User: The target is a 2'-5' RNA ligase family protein from Adhaeribacter: MVAVVSLLDAKHTRMVNEIIADLERIFGLKGVKITADPHITWLICEVEKLTELKSYLKEVAGQTTSVQVKTTGIGIFTGEHPVIFVPVIRADGFNQVHAELFRGIRTFSRQTVNFYDPDNWVPHISLALRDTTSDLLPQIVQYLNQRTYNWKIQLDNISILKNEANQYLLDETYMFANSVKVG

The starting design is a 69-residue minibinder: MSKIELLEENQIEARMFNYIVEQDGKERTYTLAYDDDPDSDEAEAEIFKDDKFIGKITKKEFKKMIKEN

Computed backbone of the complex, before any changes:
């Protein structure tokens, strides 16, 4: 199983990592660390043709210029172990990249995870998951509400995370067209 | 006959849950991605066994599989 994602820019990676570190320090929450880097997930799939998928993703990235996304607030996927996240606003440019990826990835996959289908997809940046509890939820929300989450994030990549031993590890990164790293 | 004992249940997305189980001294992971409200026992999910899609199952059927073993 692989996740097709975009890694955040350096500024917002640091901001999210600081929030995650604070949640661990204050509440003991470390379940979100099943993935090493902060990201936005486009799709999750069981890949049938990995080499062809990689070539496709590299091509899509090479035809995509930098995408700015906006975030706002805090979201919760409810349950006994709630997921706490920063929602990503589905603007037209962002939706168009997702629609292209959804169309193309299915030709190289045995199965795509239904939650990432265009009609189901709630794009987000996870702050806490797995080891969360209903009992902690009010305190977590009170703590997080001391910040604002109205970010403008530049996305400059498509990346593959591979599931290995119940952890999603970075496999490859494909940079968008005309993406230039500063420094 | 081998039992399937639940070790851990995690929500990892909006309607996606990981179940870490033990069977025959081996740890396995089931992932259920629900099409519908996972609070319903009749909710249907896409099920993955050790990251391999193996079909669809209801929550009721999955609970029975784990509980009976």
């Amino acid at each position: 199983m692989v996740a097709v994602v975009s890694l955040l820019d350096a500024k917002h990676t640091r901001m999210v990592n600081e929030i995650i570190a604070d949640l661990e320090r204050i509440f003991g929450l470390k379940g979100v660390k099943i993935t090493a880097d902060p990201h936005i997930t486009w799709l999750i799939c069981e890949v049938e043709k990995l080499t062809e998928l990689k070539s496709y993703l590299k091509e899509v990235a090479g035809q995509t210029t930098s995408v700015q996304v906006k975030t706002t607030g805090i979201g919760i996927f409810t349950g006994e172990h709630p997921v706490i996240f920063v929602p990503v606003i589905r603007a037209d440019g962002f939706n168009q990249v997702h629609a292209e990826l959804f169309r193309g990835i299915r030709t190289f996959s045995r199965q795509t995870v239904n939650f990432y289908d265009p009609d189901n997809w709630v794009p987000h940046i996870s702050l806490a998951l797995r080891d969360t509890t209903s009992d902690l939820l009010p305190q977590i929300v009170q703590y997080l509400n001391q910040r604002t989450y109205n970010w403008k994030i530049q996305l400059d990549n498509i990346s593959i995370l591979k599931n290995e031993a119940n952890q999603y590890l970075l496999d490859e990164t494909y940079m968008f067209a005309n993406s230039v790293k500063v420094g | 006959m081998s039992k399937i004992e639940l070790l851990e249940e995690n929500q990892i997305e909006a309607r996606m849950f990981n179940y870490i189980v033990e069977q025959d001294g081996k740890e396995r992971t089931y992932t259920l991605a629900y099409d519908d409200d996972p609070d319903s026992d009749e909710a249907e999910a896409e099920i993955f066994k050790d990251d391999k899609f193996i079909g669809k199952i209801t929550k009721k059927e999955f609970k029975k599989m784990i509980k009976e073993n």

Where does it sit?

Reply: Its strands and loops lie against a patch that includes the target's F77, Q111 to Y116, and R130. All structures and binding effects here are computed, with no experimental test behind them. Replacements are always in the binder, and each mutant is built on and compared with the reference, the best design so far.

User: Does the Q11Y mutant hold onto the target as well as the starting design?

Reply: No, it is predicted to hold on less well. Q11, in the first strand, hydrogen-bonds to the backbone of target T78. Tyrosine may be too bulky to preserve that bond, but the mutant has no reliable placement to confirm this.

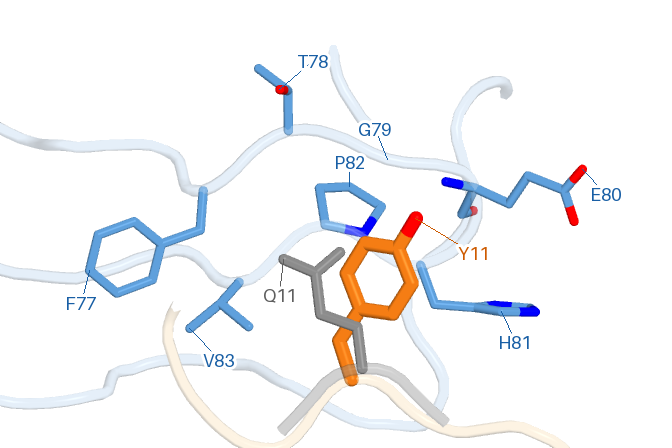
Q11Y near target F77, T78 and H81, with the old side chain gray, the new one orange and target residues blue. Each close-up shows one of several predicted models, with close polar atoms joined by dashes; the text counts only contacts that most of the models share.

User: Should A14Y, D51M and K52L go into affinity maturation together?

Reply: No, they seem to undermine predicted binding. Loop residue A14 rests against target F77, D51 touches target M1 and hydrogen-bonds to N163, and K52 only grazes target E46. The mutant's position is uncertain, and no single replacement can be blamed.

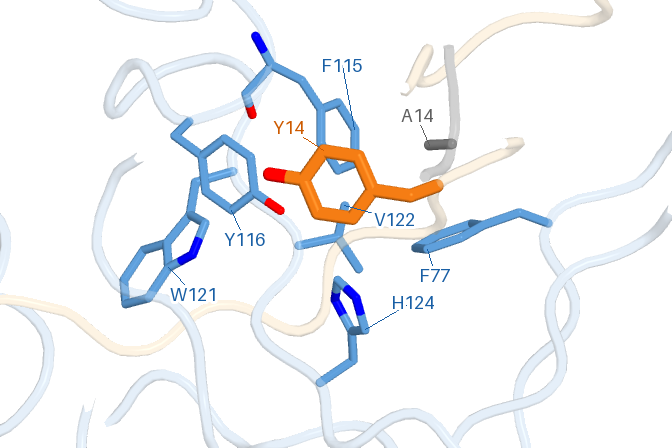
A14Y beside target F77, F115 and Y116.

User: Would swapping the reference for E8W with A14I and T29Q improve our hit?

Reply: No, it is a predicted setback, with no dependable docking. Binder E8 and T29 merely brush target R130 and N166, respectively. A14 is enlarged again, so space beside target F77 may be limited, though neither mutant isolates that change.

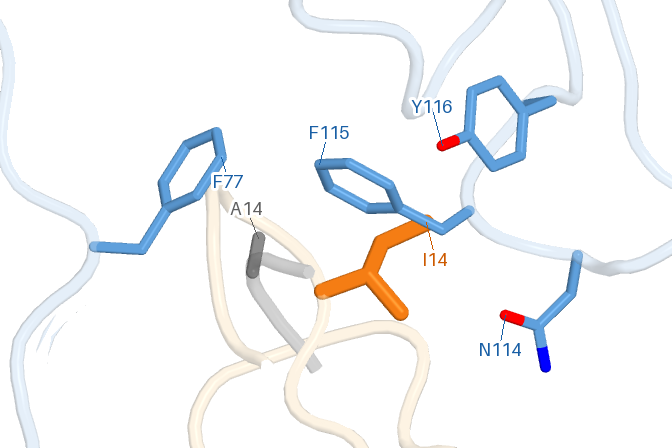
A14I beside target F77, F115 and Y116.

User: Does E46Y bind more tightly than the reference?

Reply: No, less tightly in the prediction. The binder's E46, in strand four, hydrogen-bonds to target Q111 and the backbone of N114. The mutant finds no convincing fit, perhaps because a large ring suits this polar spot poorly.

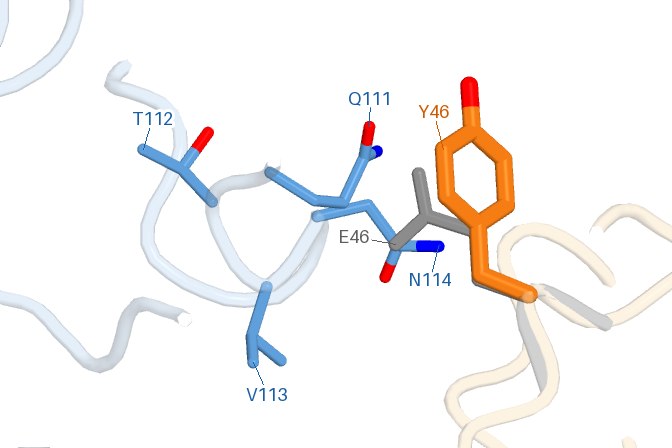
E46Y beside target Q111 through N114.

User: Does M16K hold on as well as the reference?

Reply: No, its predicted grip is weaker, and its placement is unresolved. M16, in strand two, lies against target V113. Putting a charge on that nonpolar surface is plausibly costly.

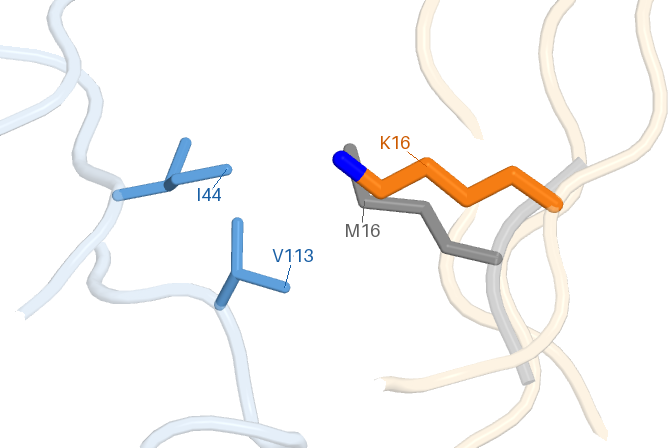
M16K near target I44 and V113.

User: Should N10E go into affinity maturation?

Reply: No, it is expected to weaken binding. N10, in strand one, leans on target R130. Glutamate might seem a natural partner for arginine, yet no trustworthy complex emerges, and the contacts do not explain why.

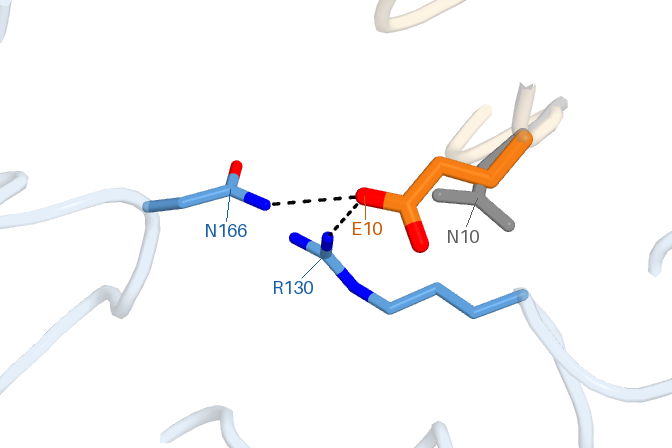
N10E near target R130 and N166.

User: Would switching to E13R improve our hit?

Reply: No, the models indicate a setback. E13, in strand one, hydrogen-bonds to target Y116 and H124. Arginine is longer and oppositely charged, which probably disrupts those bonds, although its own position is unclear.

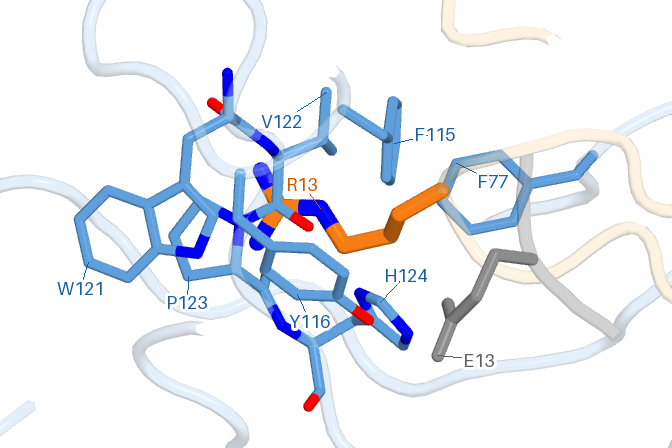
E13R near target F115, Y116 and H124.

User: Does E46Q bind more tightly than the reference?

Reply: Yes, it is predicted to bind far more tightly, and it becomes the reference. Glutamine gives up the bond to target Q111 but hydrogen-bonds to the backbones of T112 and N114, also bonding to N114 itself and resting against V113. Its amide can donate hydrogen bonds as well as accept them, which likely suits exposed backbone better than a carboxylate does. Binder D37 also gains a bond to target T78.

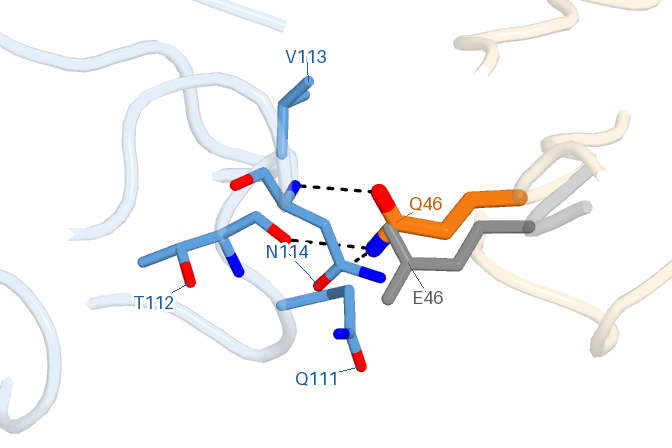
E46Q beside target Q111, T112, V113 and N114.

User: Does I12Y hold on as well as this reference?

Reply: No, it is modelled as holding less well. I12, in strand one, contacts target Y168, whereas tyrosine meets I34 and L129 as the binder shifts. Despite new contacts elsewhere, binder Q11 loses target R130 and binder M16 loses V113. The larger ring may force a poorer fit.

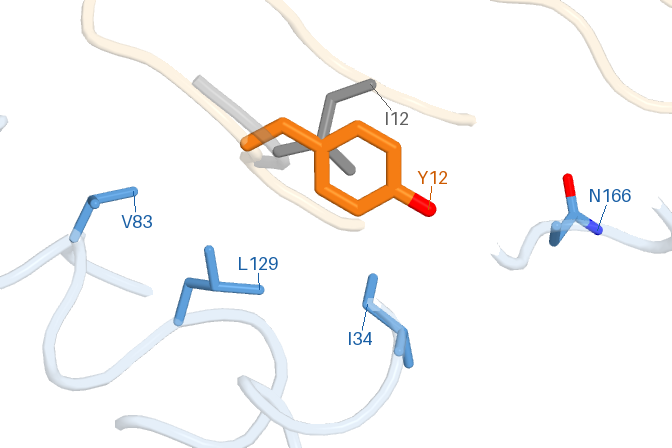
I12Y near target I34, V83 and L129.

User: Should E8S, Q11I and D51F go forward together?

Reply: No, they seem to undermine predicted binding severely, leaving no credible arrangement. Binder E8 has little contact, but in the reference Q11 and D51 hydrogen-bond to the backbones of target R130 and M1, respectively. Nonpolar side chains cannot make such bonds, which may contribute.

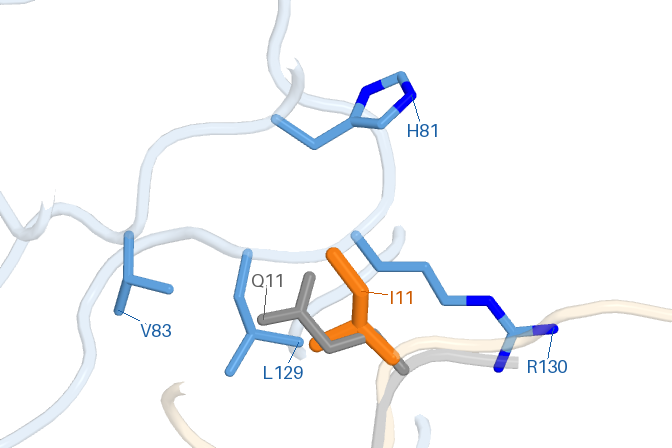
Q11I near target V83, L129 and R130.

User: Would adopting E13D, R15K and D51E improve our hit?

Reply: No, it is a large predicted setback, although every charge is conserved. The binder shifts, and position 13 trades target T41 and I44 for bonds to Y116 and H124. K15 still touches target F115 and E51 still bonds to M1, while binder A33 loses target V113. These contacts do not single out a cause.

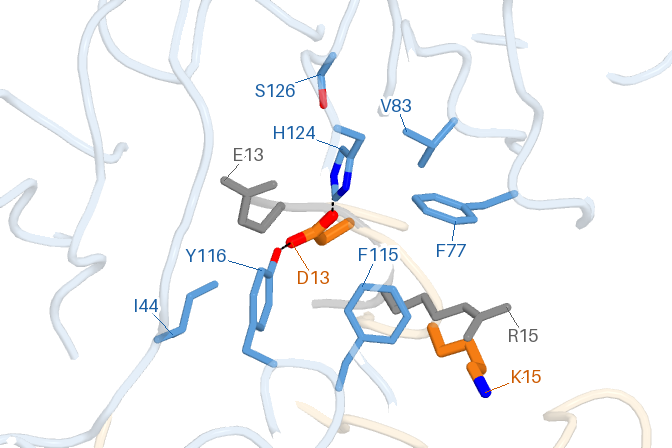
E13D and R15K near target F115, Y116 and H124.

User: Does the mutant with E8N, E13F and Q46F bind more tightly?

Reply: No, far less tightly by prediction, with no settled binding mode. Binder E8 only skims target N166, but the phenylalanines remove E13's bond to target T41 and Q46's bonds to T112 and N114. Those losses are plausible causes, though they cannot be separated.

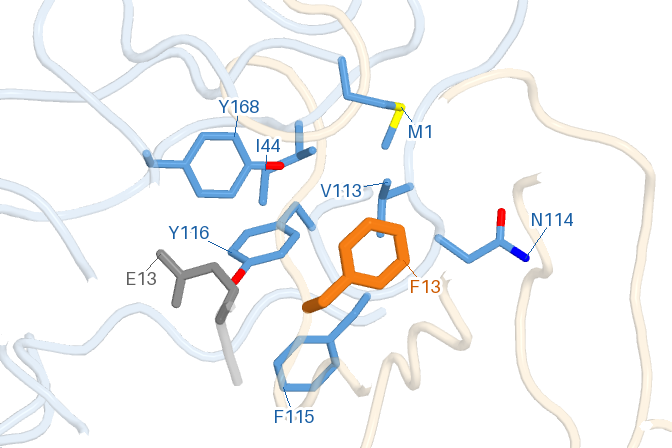
E13F near target I44, F115 and Y116.

User: Does N10F hold on as well as the reference?

Reply: Yes, and even better in the models, so it becomes the reference, keeping E46Q. N10 hydrogen-bonds to target R130 and N166, whereas phenylalanine lies against I34 and R130. A flat ring against arginine may more than repay the lost bonds. Binder E8 also gains a salt bridge to target R130, while binder Q11 loses its hold there.

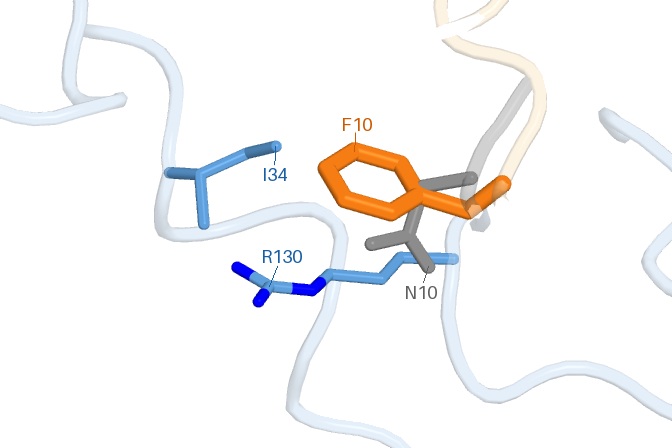
N10F beside target I34 and R130.

User: Should R15K alone go into affinity maturation?

Reply: No, it seems to damage predicted binding badly. Loop residue R15 lies against target F115 and hydrogen-bonds to N120, while lysine keeps no lasting contact. Binder M16 and A33 also lose F115. Arginine's flat, bond-rich tip apparently matters beyond its charge, which may also bear on the earlier mutant containing R15K.

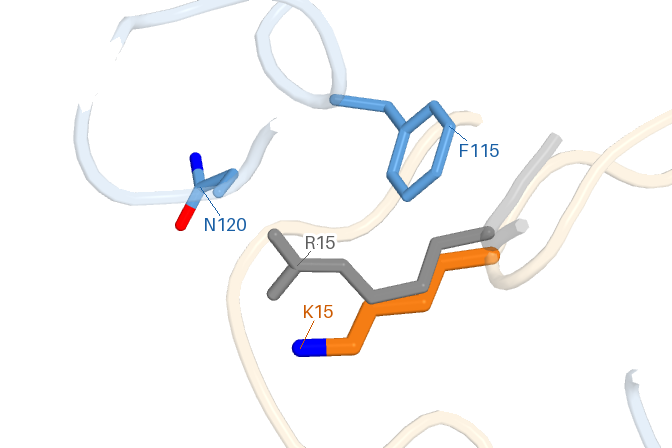
R15K near target F115 and N120.

User: Would swapping in M16E, N18V and F53L improve our hit?

Reply: No, it is a major predicted setback, and the binder cannot be placed reliably. M16 covers target I44 and F115, N18 grazes N166, and F53 rests on Q111 while its backbone bonds to target E46. A charge at 16 is again suspect, but is not isolated here.

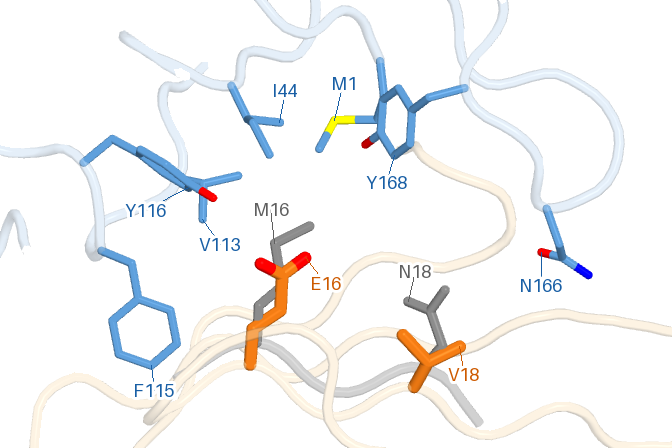
M16E and N18V near target I44, F115 and N166.

User: Does E8W alone bind more tightly than the reference?

Reply: No, its computed binding is much weaker. E8, in strand one, trades its salt bridge to target R130 for tryptophan contact with H81. Binder R15 and M16 also lose target F115, so the damage may extend beyond the salt bridge.

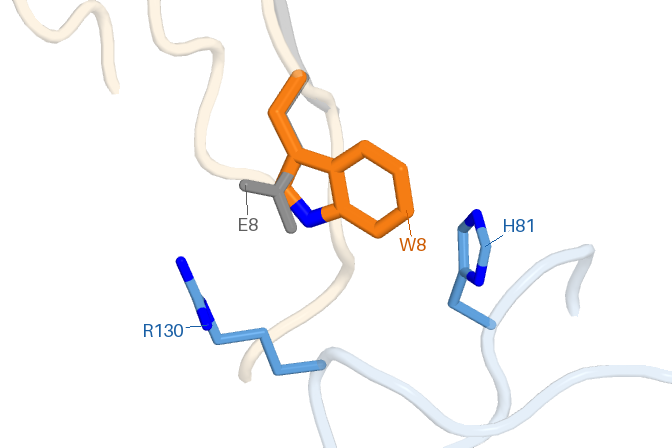
E8W near target H81 and R130.

User: Does the mutant with E13D, D35N and D36G hold on as well?

Reply: Yes, and it is predicted to hold better, so all three enter the reference. D13 keeps the bond to target Y116 but drops H124 and F115. In the loop, N35 bonds to target N120 instead of N114, and position 36 has no persistent contact before or after. Binder Q11 regains target R130, while E8's salt bridge disappears and so looks dispensable. No one replacement earns the credit, and E13D also appeared in a losing combination.

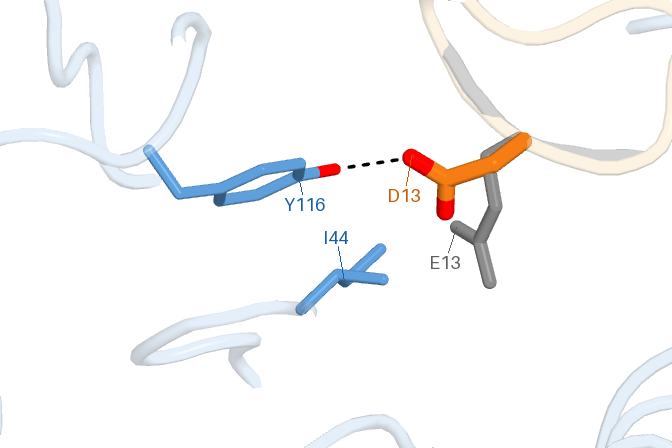
E13D near target I44 and Y116.

User: Should F10I go into affinity maturation?

Reply: No, it seems to reduce predicted binding. Both side chains touch target R130 and N166, though binder D51 loses its bond to target N163. The local contacts explain little, but a ring may cover arginine better than a branched chain does.

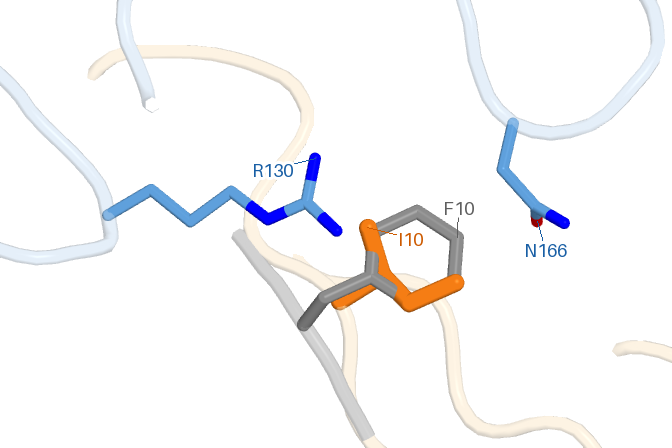
F10I beside target R130 and N166.

User: Which design comes out best overall?

Reply: The one carrying N10F, E13D, D35N, D36G and E46Q. It has a confidently modelled interface and is predicted to bind far better than the start.

Its sequence is: MSKIELLEEFQIDARMFNYIVEQDGKERTYTLAYNGDPDSDEAEAQIFKDDKFIGKITKKEFKKMIKEN

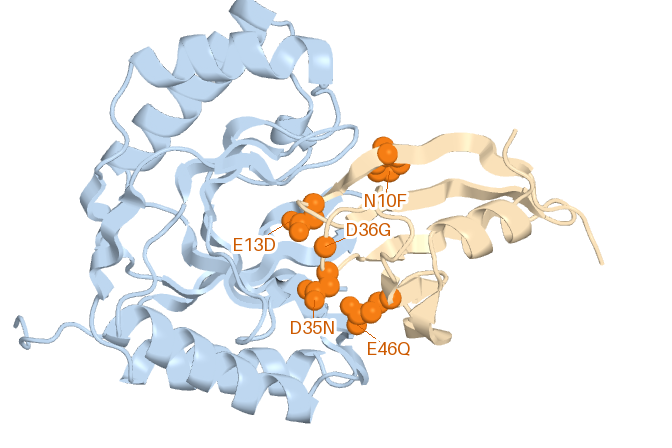
The whole final complex, with the target pale blue, the binder pale orange and side chains that differ from the start as orange spheres.

User: What does this target want from a binder?

Reply: The predictions most clearly favor glutamine at binder position 46, bonding to the backbone of target T112 and N114, and phenylalanine at 10, against target R130. They favor keeping Q11 for the backbone of target R130, I12 for Y168, R15 for F115 and nonpolar M16 for I44 and V113. An acidic side chain at 13 appears to suit target Y116.

Less directly supported are a small residue at 14 beside target F77, N35 at target N120, and F48, D51 and F53 around target M1 and Q111.

The predictions argue against tryptophan at 8, glutamate or isoleucine at 10, tyrosine at 11, 12 or 46, arginine at 13, and lysine at 15 or 16. Here, neither matching a charge nor adding nonpolar bulk is enough by itself, and shape and hydrogen-bonding ability appear to matter as well.